# Side chains at a nanobody interface with acyl-CoA dehydrogenase

The target is an acyl-CoA dehydrogenase from Actinomycetota, possibly a single domain of it.

Target sequence: MADVSFEKDILPLFTETDIDHMNDQGVMLSDYDYMKEPDNAADVLRTLEDGSMPPTWGGGGGAWSEDKVALFRSWAEGGYKP

Starting nanobody, numbered sequentially along the chain: QVQLQESGGGLVQAGGSLRLSCAASEHNDNIAIVGWFRQAPGKEREFVAAIIVLLGVSYYADSVKGRFTISRDNAKRTQYLQMSSLKPEDTAVYYCAAAEASYDLGNEDNFDYWGQGTQVTVSS

Structure prediction before any mutation:
């Protein structure tokens, strides 16, 4: 079980377009303090799992591969390490 | 089975406002995205707006951005489209839609559930 870092492993999985759009509406994907909150992380993870976020609309990156979703899940289960 | 029902369409003068509603007949935990499409006569059905249900984040077609606002009341399983500064080019049948696992918002084939449509007519 590897320690998964938010800054090194998770943040780069989001595109700049998706980060900007979500930030504008209060879902602060690039903000560690926001993302480490368990309820926020759980909501984000659920949308990554069902493919609803990130959408391709507006140049977004589109649904994550299962490997990326699993990495996010490991980060959350591993204690939301910075 | 989820059934969607639109209401609130009608005739309105250019510059006016109209609010559409769409209610789902039953709860479905798998619905991830809800939204609106529209189809003008002789044109393809096009994306208008959507919300990612769990995050409350909305997306808009460029042609309506700043004039239309989508919202959702999860407890009532109802989404709304508030249309302001209406133009004759907004005249169309407006469809409510929902998707269980869609990320291509502009592609109607990714939406699983559809309403029957409500006519919006904007007179000049």
């Amino acid at each position: 079980m590897a320690d998964v870092s938010f800054e090194k492993d998770i943040l780069p999985l989001f595109t700049e377009t998706d980060i900007d759009h979500m930030n504008d509406q209060g879902v602060m994907l690039s903000d560690y303090d926001y993302m480490k909150e368990p309820d926020n992380a759980a909501d984000v993870l659920r949308t990554l799992e069902d493919g609803s976020m990130p959408p391709t609309w507006g140049g977004g990156g589109g649904a994550w591969s299962e490997d990326k979703v699993a990495l996010f899940r490991s980060w959350a289960e591993g204690g939301y390490k910075p | 089975q989820v059934q969607l029902q639109e209401s609130g369409g009608g005739l309105v003068q250019a510059g006016g406002s109209l609010r559409l509603s769409c209610a789902a007949s039953e709860h479905n935990d798998n619905i991830a995205i809800v939204g609106w499409f529209r189809q003008a006569p002789g044109k393809e059905r096009e994306f208008v707006a959507a919300i990612i249900v769990l995050l409350g984040v909305s997306y808009y077609a460029d042609s309506v951005k700043g004039r239309f606002t989508i919202s959702r009341d999860n407890a009532k399983r109802t989404q709304y489209l508030q249309m302001s500064s209406l133009k004759p080019e907004d005249t169309a049948v407006y469809y409510c839609a929902a998707a269980e696992a869609s990320y291509d918002l502009g592609n109607e084939d990714n939406f699983d559930y559809w309403g029957q449509g409500t006519q919006v007519t904007v007179s000049s």

Every structure and effect described here comes from computer prediction, and no binding has been measured.

## CDR2 and its neighbouring loops

Problem: Binder Ala32 grazes target Asp50 and Ser52, Leu55 rests on target Asp43, Val44, Thr47 and Met53, and Tyr103 hydrogen-bonds to target Thr56 and touches Ala63. What do A32Y, L55V and Y103F do together?

Solution: They are expected to hurt badly, leaving no reliable pose. No single swap can be blamed. The starting design remains the parent sequence, which changes only when a variant improves on it.

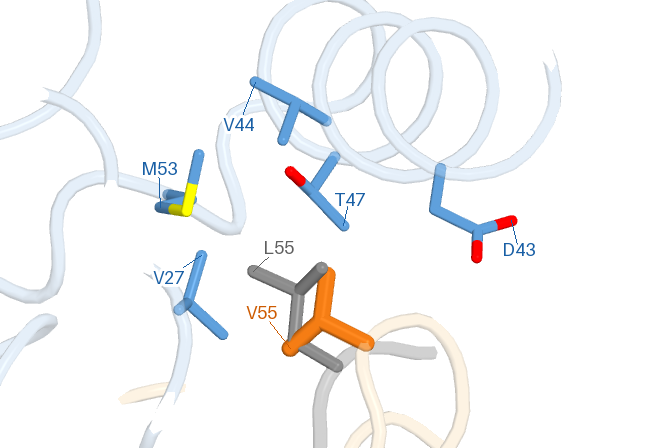
L55V near target Asp43, Val44, Thr47 and Met53, with the old side chain gray, the new one orange and target residues blue. These views use one predicted model apiece and draw its polar contacts as dashes; the text counts only contacts that most of the models share.

Problem: Binder Ser58 makes backbone hydrogen bonds to target His21 and Gln25, plus another bond to Gln25. How does S58T fare?

Solution: Little change is expected. Threonine, also a small hydroxyl-bearing residue, keeps these bonds, though binder Leu55 loses target Val44. The swap is not kept.

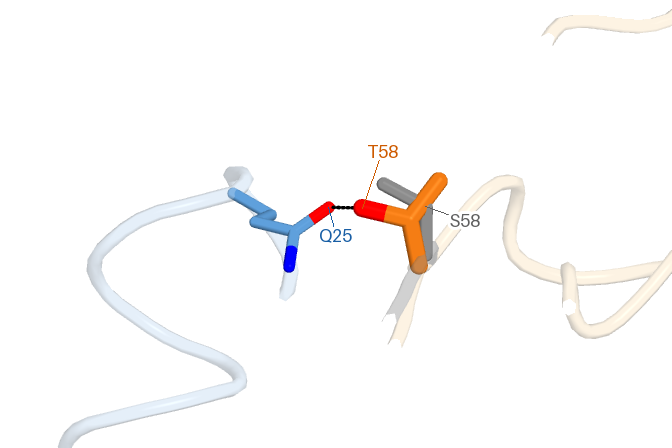
S58T beside target Gln25.

Problem: Binder Ile52 lies against target Ser52 and Met53, Leu55 against target Asp43, Val44, Thr47 and Met53, and Leu105 against target Pro55 and Trp57. What follows from I52N, L55Q and L105Q?

Solution: This variant is expected to hurt greatly, and its placement is uncertain. Replacing hydrocarbon side chains with polar amides probably weakens the nonpolar packing.

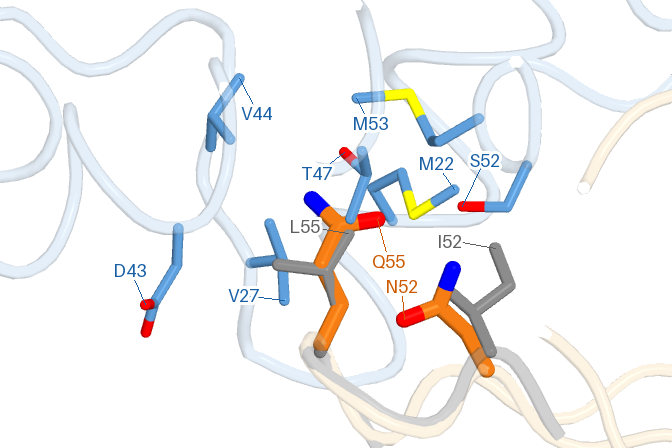
L55Q and I52N on the parent's pose, near target Asp43, Thr47, Ser52 and Met53.

## CDR3 and the target helices

Problem: Binder Leu54 contacts target Asp43, Arg46 and Thr47, Asp104 brushes target Thr56, and Leu105 covers target Pro55 and Trp57. What about L54R, D104N and L105A?

Solution: The combination is expected to help and becomes the parent sequence. Arg54 keeps leucine's partners and forms a salt bridge with target Asp43, although it sits near the like-charged Arg46. The pose shifts: Asn104 and Ala105 bond backbone to backbone with target Asp50, and Ala105 meets target Ser52. Binder Ile33 and Ala50 now reach target Trp57, and Tyr59 reaches target Gly58. Binder Leu55 loses target Val44, Ser58 loses one bond to target Gln25, and Tyr60 its bond to target Trp57.

Removing a negative charge and a bulky side chain may let CDR3 settle beside the acidic Asp50, but the swaps share the credit.

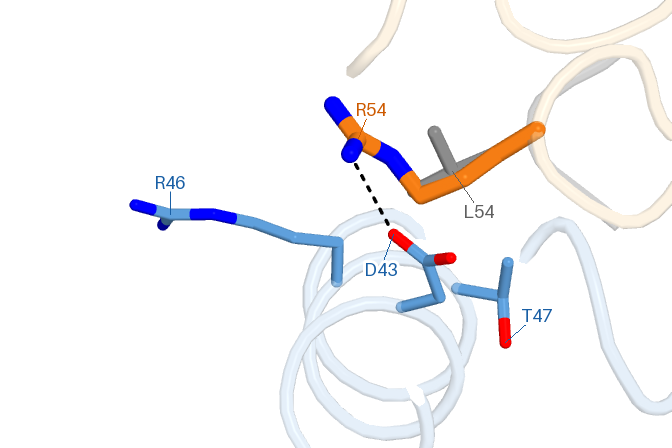
L54R with target Asp43, Arg46 and Thr47.

Problem: Binder Ala32 skims target Asp50 and Ser52, Tyr103 skims target Glu49, Asp50 and Gly51, and Ala105 holds target Asp50 and Ser52. How do A32L, Y103H and A105T fare?

Solution: They are expected to hurt severely. Leu32 reaches target Asp50, but His103 finds no stable partner and Thr105 only grazes target Thr56. Binder residues 104 to 106 lose backbone bonds to target Asp50, Gly51 and Thr56, suggesting that added bulk displaces CDR3.

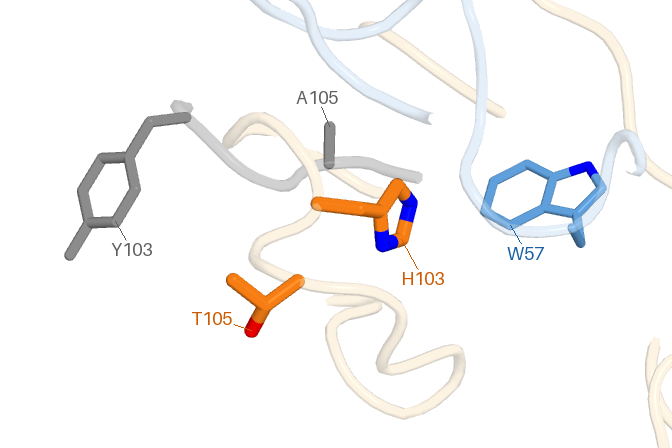
A105T and Y103H near target Trp57, with the old binder overlaid on the new pose.

Problem: Binder Ser58 now bonds to target His21 and Gln25 only through backbone. What does S58D do?

Solution: It is expected to hurt. Asp58 adds a hydrogen bond to target Gln25, while binder Tyr59 gains target Met22 and Glu108 gains target Trp57. These gains do not explain the result. Since neutral threonine is tolerated, partly burying a charge may be the cost.

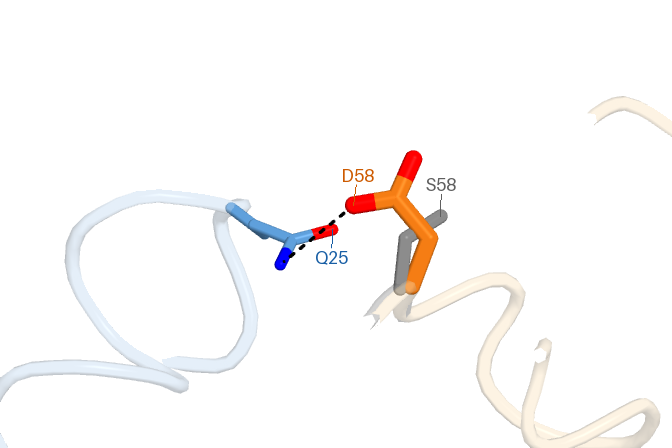
S58D beside target Gln25.

## Around target Ser52 and Met53

Problem: Binder Ile52 sits against target Ser52 and Met53. What happens with its isomer, in I52L?

Solution: The swap is expected to hurt a great deal. Leucine keeps both partners, but binder Asn104 loses its backbone bond to target Asp50. Moving the side chain's branch point may disturb the fit nearby.

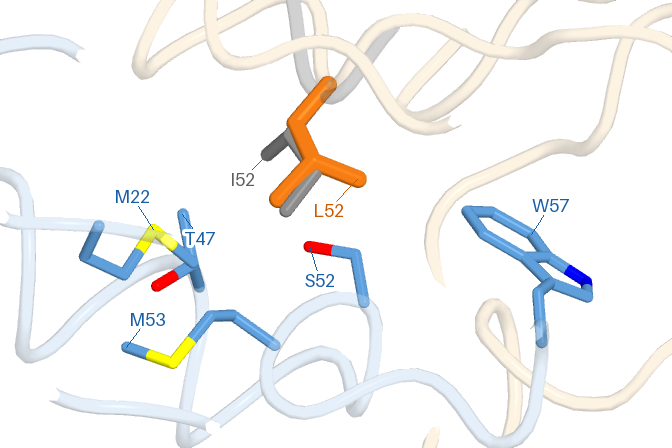
I52L among target Met22, Thr47, Ser52, Met53 and Trp57.

Problem: Binder Ala32 makes only glancing contact with target Asp50 and Ser52. What is the effect of A32G?

Solution: Losing this methyl group is expected to hurt heavily. Gly32 still grazes target Ser52, but binder Asn104 and Ala105 lose their bonds to target Asp50, and Ala105 leaves target Ser52. Alanine may support CDR3 or limit the flexibility of CDR1.

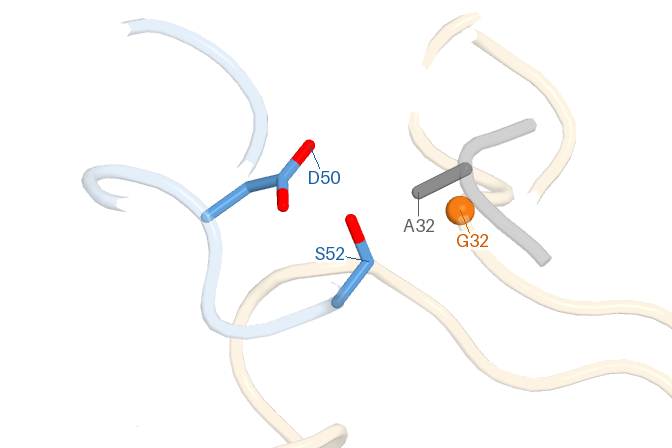
A32G near target Asp50 and Ser52.

Problem: Binder Arg54 pairs with target Asp43 and touches Arg46 and Thr47, Leu55 rests on target Asp43 and Thr47, and Ser102 brushes target Glu49 and Asp50. What do R54H, L55K and S102H bring?

Solution: They are expected to hurt sharply, with no dependable pose. Lysine might seem suited to target Asp43, but it puts a charge where leucine packs. That is one possible cause.

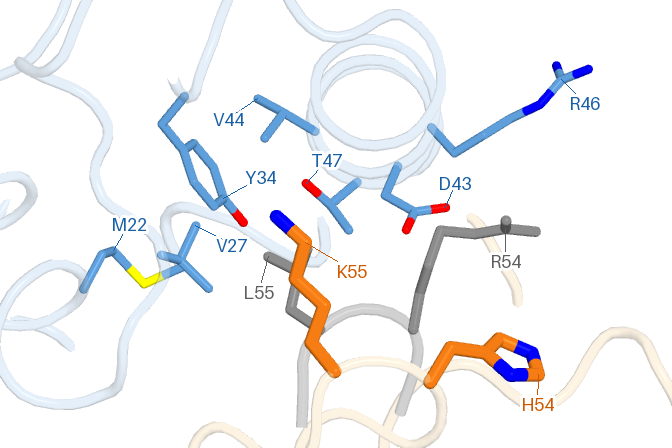
L55K and R54H on the parent's pose, near target Asp43, Val44, Arg46 and Thr47.

Problem: Binder Ala50 touches target Trp57, Ile52 touches target Ser52 and Met53, and Leu55 touches target Asp43 and Thr47. How does a variant with A50V, I52L and L55Y do?

Solution: It is expected to hurt greatly, and the model cannot place it with confidence. I52L is damaging alone, so this says little about the two larger side chains.

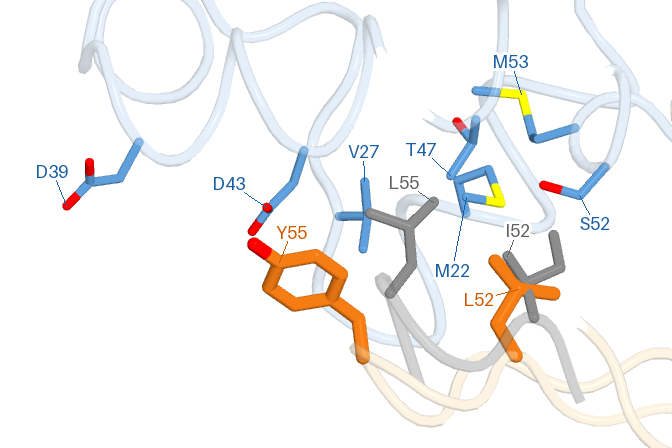
L55Y and I52L on the parent's pose, near target Asp43, Thr47, Ser52 and Met53.

## Around the target's Trp57 loop

Problem: Binder Phe111, in CDR3, leans on target Trp57. What does F111M do?

Solution: It is expected to help, and it joins the parent sequence. Methionine keeps the same contact, so the contacts alone do not explain the gain. A flexible nonpolar chain may fit the tryptophan better than a rigid ring does.

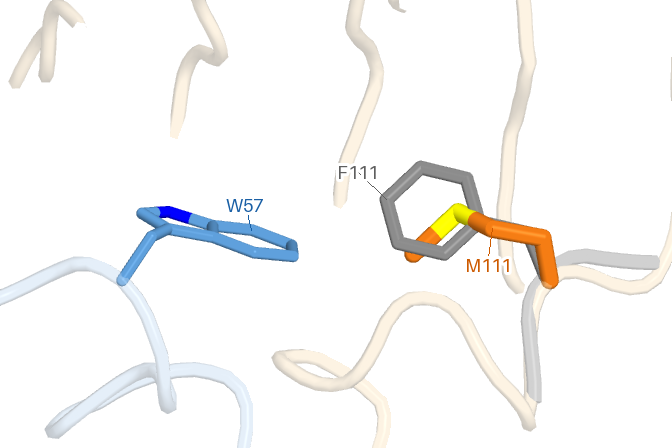
F111M beside target Trp57.

Problem: Binder Leu55 meets target Asp43 and Thr47, Tyr59 spans target His21, Pro55, Trp57 and Gly58, and Ser102 skims target Glu49 and Asp50. What comes of L55F, Y59S and S102T?

Solution: Together they are expected to hurt badly, and no convincing pose emerges. Serine cannot cover tyrosine's broad patch, and phenylalanine may crowd its site, but neither is tested alone.

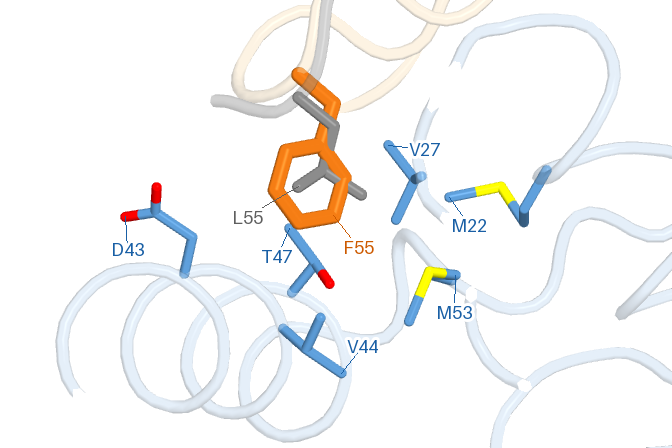
L55F near target Asp43, Val44, Thr47 and Met53.

Problem: Binder Ile33, in CDR1, bridges target Ser52 and Trp57. How does I33P fare?

Solution: This single swap is expected to hurt severely, leaving the pose unresolved. Proline has less reach, lacks a backbone NH and restricts the chain, so both packing and loop shape may suffer.

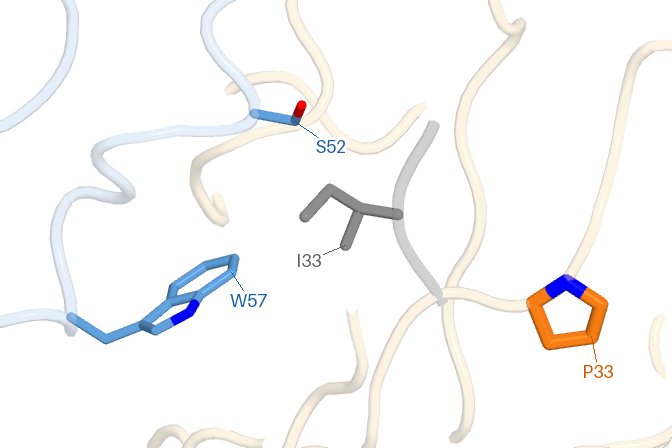
I33P on the parent's pose, with target Ser52 and Trp57.

Problem: Binder Ile52 still contacts target Ser52 and Met53. What does I52L do with Met111 present?

Solution: Again it is expected to hurt greatly. Leucine keeps its partners, but binder Ile33 loses target Ser52 and Arg54 loses target Thr47. In both backgrounds other residues lose contacts, suggesting that isoleucine's shape positions its neighbours.

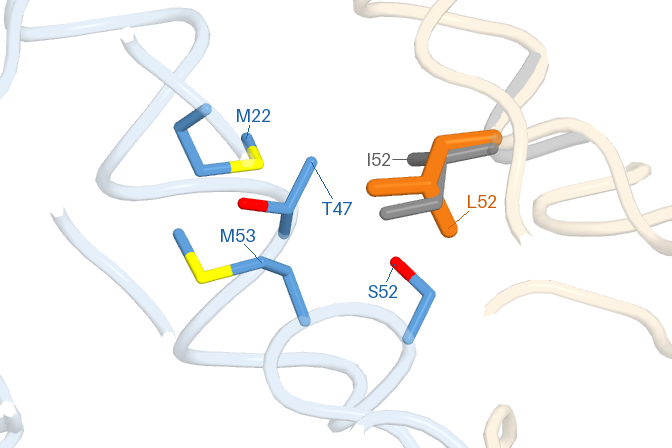
I52L among target Met22, Thr47, Ser52 and Met53.

Problem: Binder Tyr59 lies across target His21, Pro55, Trp57 and Gly58. What happens when Y59F removes its hydroxyl?

Solution: The variant is expected to hurt considerably. Phenylalanine retains all these partners and binder Glu108 gains target Trp57, so the contacts offer no explanation. The hydroxyl seems to matter, though no hydrogen bond from it to the target is evident.

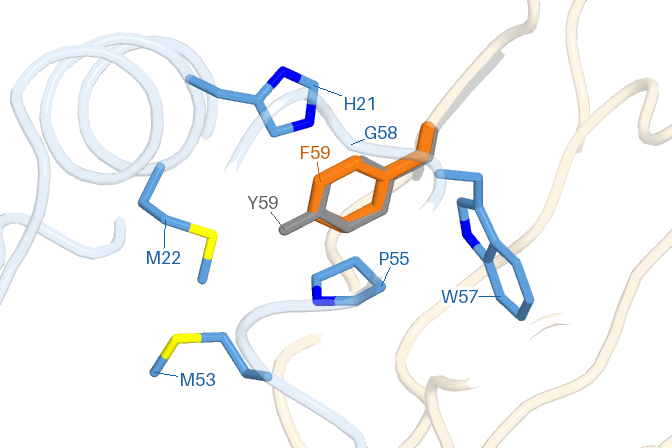
Y59F with target His21, Pro55, Trp57 and Gly58.

## The tip of CDR2

Problem: Binder Arg54 forms a salt bridge with target Asp43 and lies against Arg46 and Thr47. What does reverting it with R54L do?

Solution: The swap is expected to make little difference, and Arg54 stays. Leucine touches the same residues. Arginine's attraction to target Asp43 may be offset by repulsion from Arg46, which suggests that the earlier gain owes more to D104N and L105A.

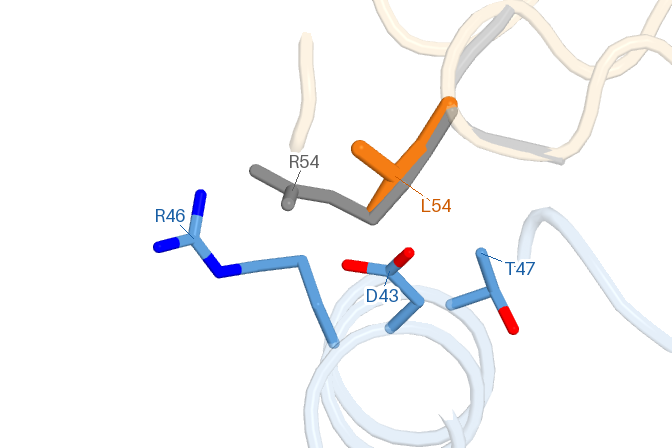
R54L with target Asp43, Arg46 and Thr47.

Problem: Binder Val57 nestles against target Met22 and Gln25. How does V57L fare?

Solution: It is expected to hurt a lot. Leucine additionally reaches target Val27, and binder Ile52, Leu55 and Glu108 gain target Pro55, Met53 and Trp57, respectively. More contact need not mean a better fit: the longer side chain may strain a loop suited to compact valine.

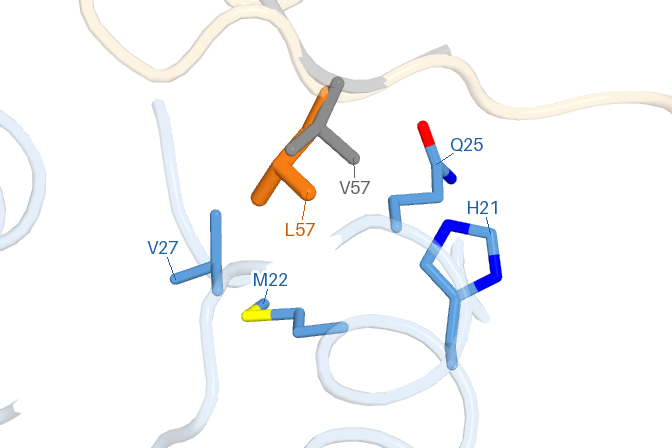
V57L among target His21, Met22, Gln25 and Val27.

Problem: Binder Gly56 only brushes target Gln25. What is the effect of G56D?

Solution: It is expected to help and enters the parent sequence. Asp56 also scarcely meets the target, but neighbouring Leu55 regains target Met53. The effect is probably indirect, with aspartate steadying the turn.

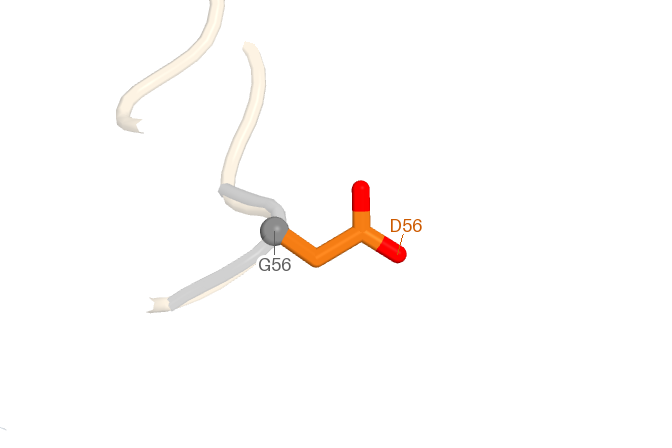
G56D, with no target residue close enough to be drawn.

Problem: Binder Ile33 contacts target Ser52 and Trp57, Val57 contacts target Met22 and Gln25, and Glu108 grazes target Thr56 and Trp57. What do I33L, V57Q and E108D do?

Solution: They are expected to hurt badly, with no trustworthy pose. Glutamine, like leucine, may be too long for position 57, though the other swaps could contribute.

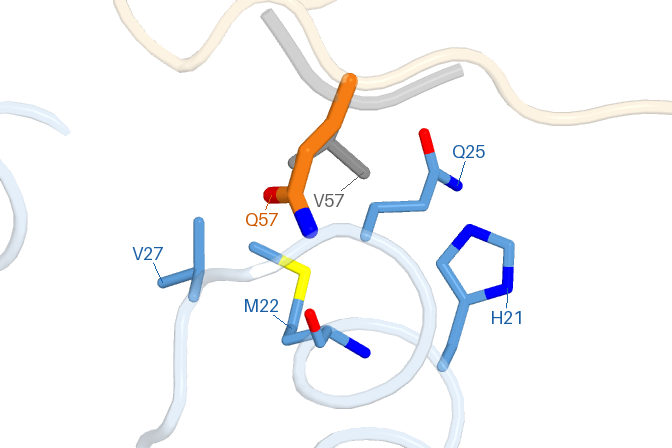
V57Q on the parent's pose, near target His21, Met22, Gln25 and Val27.

## What this target wants from a binder

The best design carries L54R, G56D, D104N, L105A and F111M. It is predicted to be far better than the start, with a confidently modelled interface.

Final sequence: QVQLQESGGGLVQAGGSLRLSCAASEHNDNIAIVGWFRQAPGKEREFVAAIIVRLDVSYYADSVKGRFTISRDNAKRTQYLQMSSLKPEDTAVYYCAAAEASYNAGNEDNMDYWGQGTQVTVSS

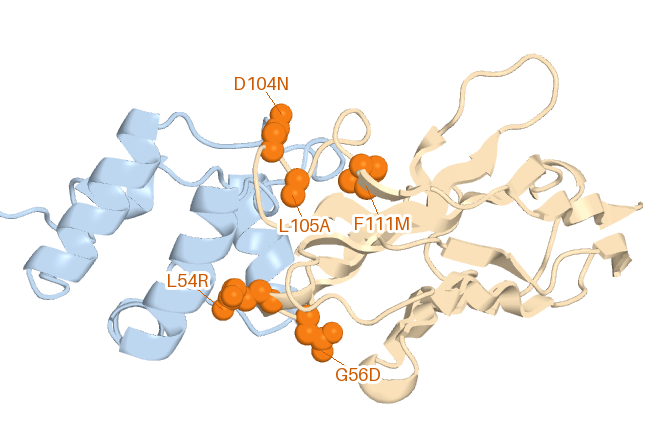
The final complex, with the target pale blue, the binder pale orange and side chains that differ from the start as orange spheres.

The predictions favor a nonpolar cradle for target Trp57, built from binder Ile33, Phe37, Phe47, Ala50 and Tyr59. They prefer tyrosine to phenylalanine at 59, and methionine to phenylalanine at 111.

In CDR2 they favor precise shapes: Ile52 against target Ser52 and Met53, and Val57 against target Met22 and Gln25. Leu55, on target Asp43, Thr47 and Met53, looks worth keeping, although its replacements all come with other swaps. Position 54 accepts arginine or leucine, 56 prefers aspartate to glycine, and 58 suits a small neutral residue.

In CDR3 they favor Asn104, Ala105 and Gly106, whose backbone bonds to target Asp50, Gly51 and Thr56, with binder Ala32 apparently lending support.

The predictions argue against glycine at 32, proline at 33, leucine at 52 or 57, and aspartate at 58. Above all, they favor keeping the close fit and the CDR3 backbone bonds over simply adding contacts.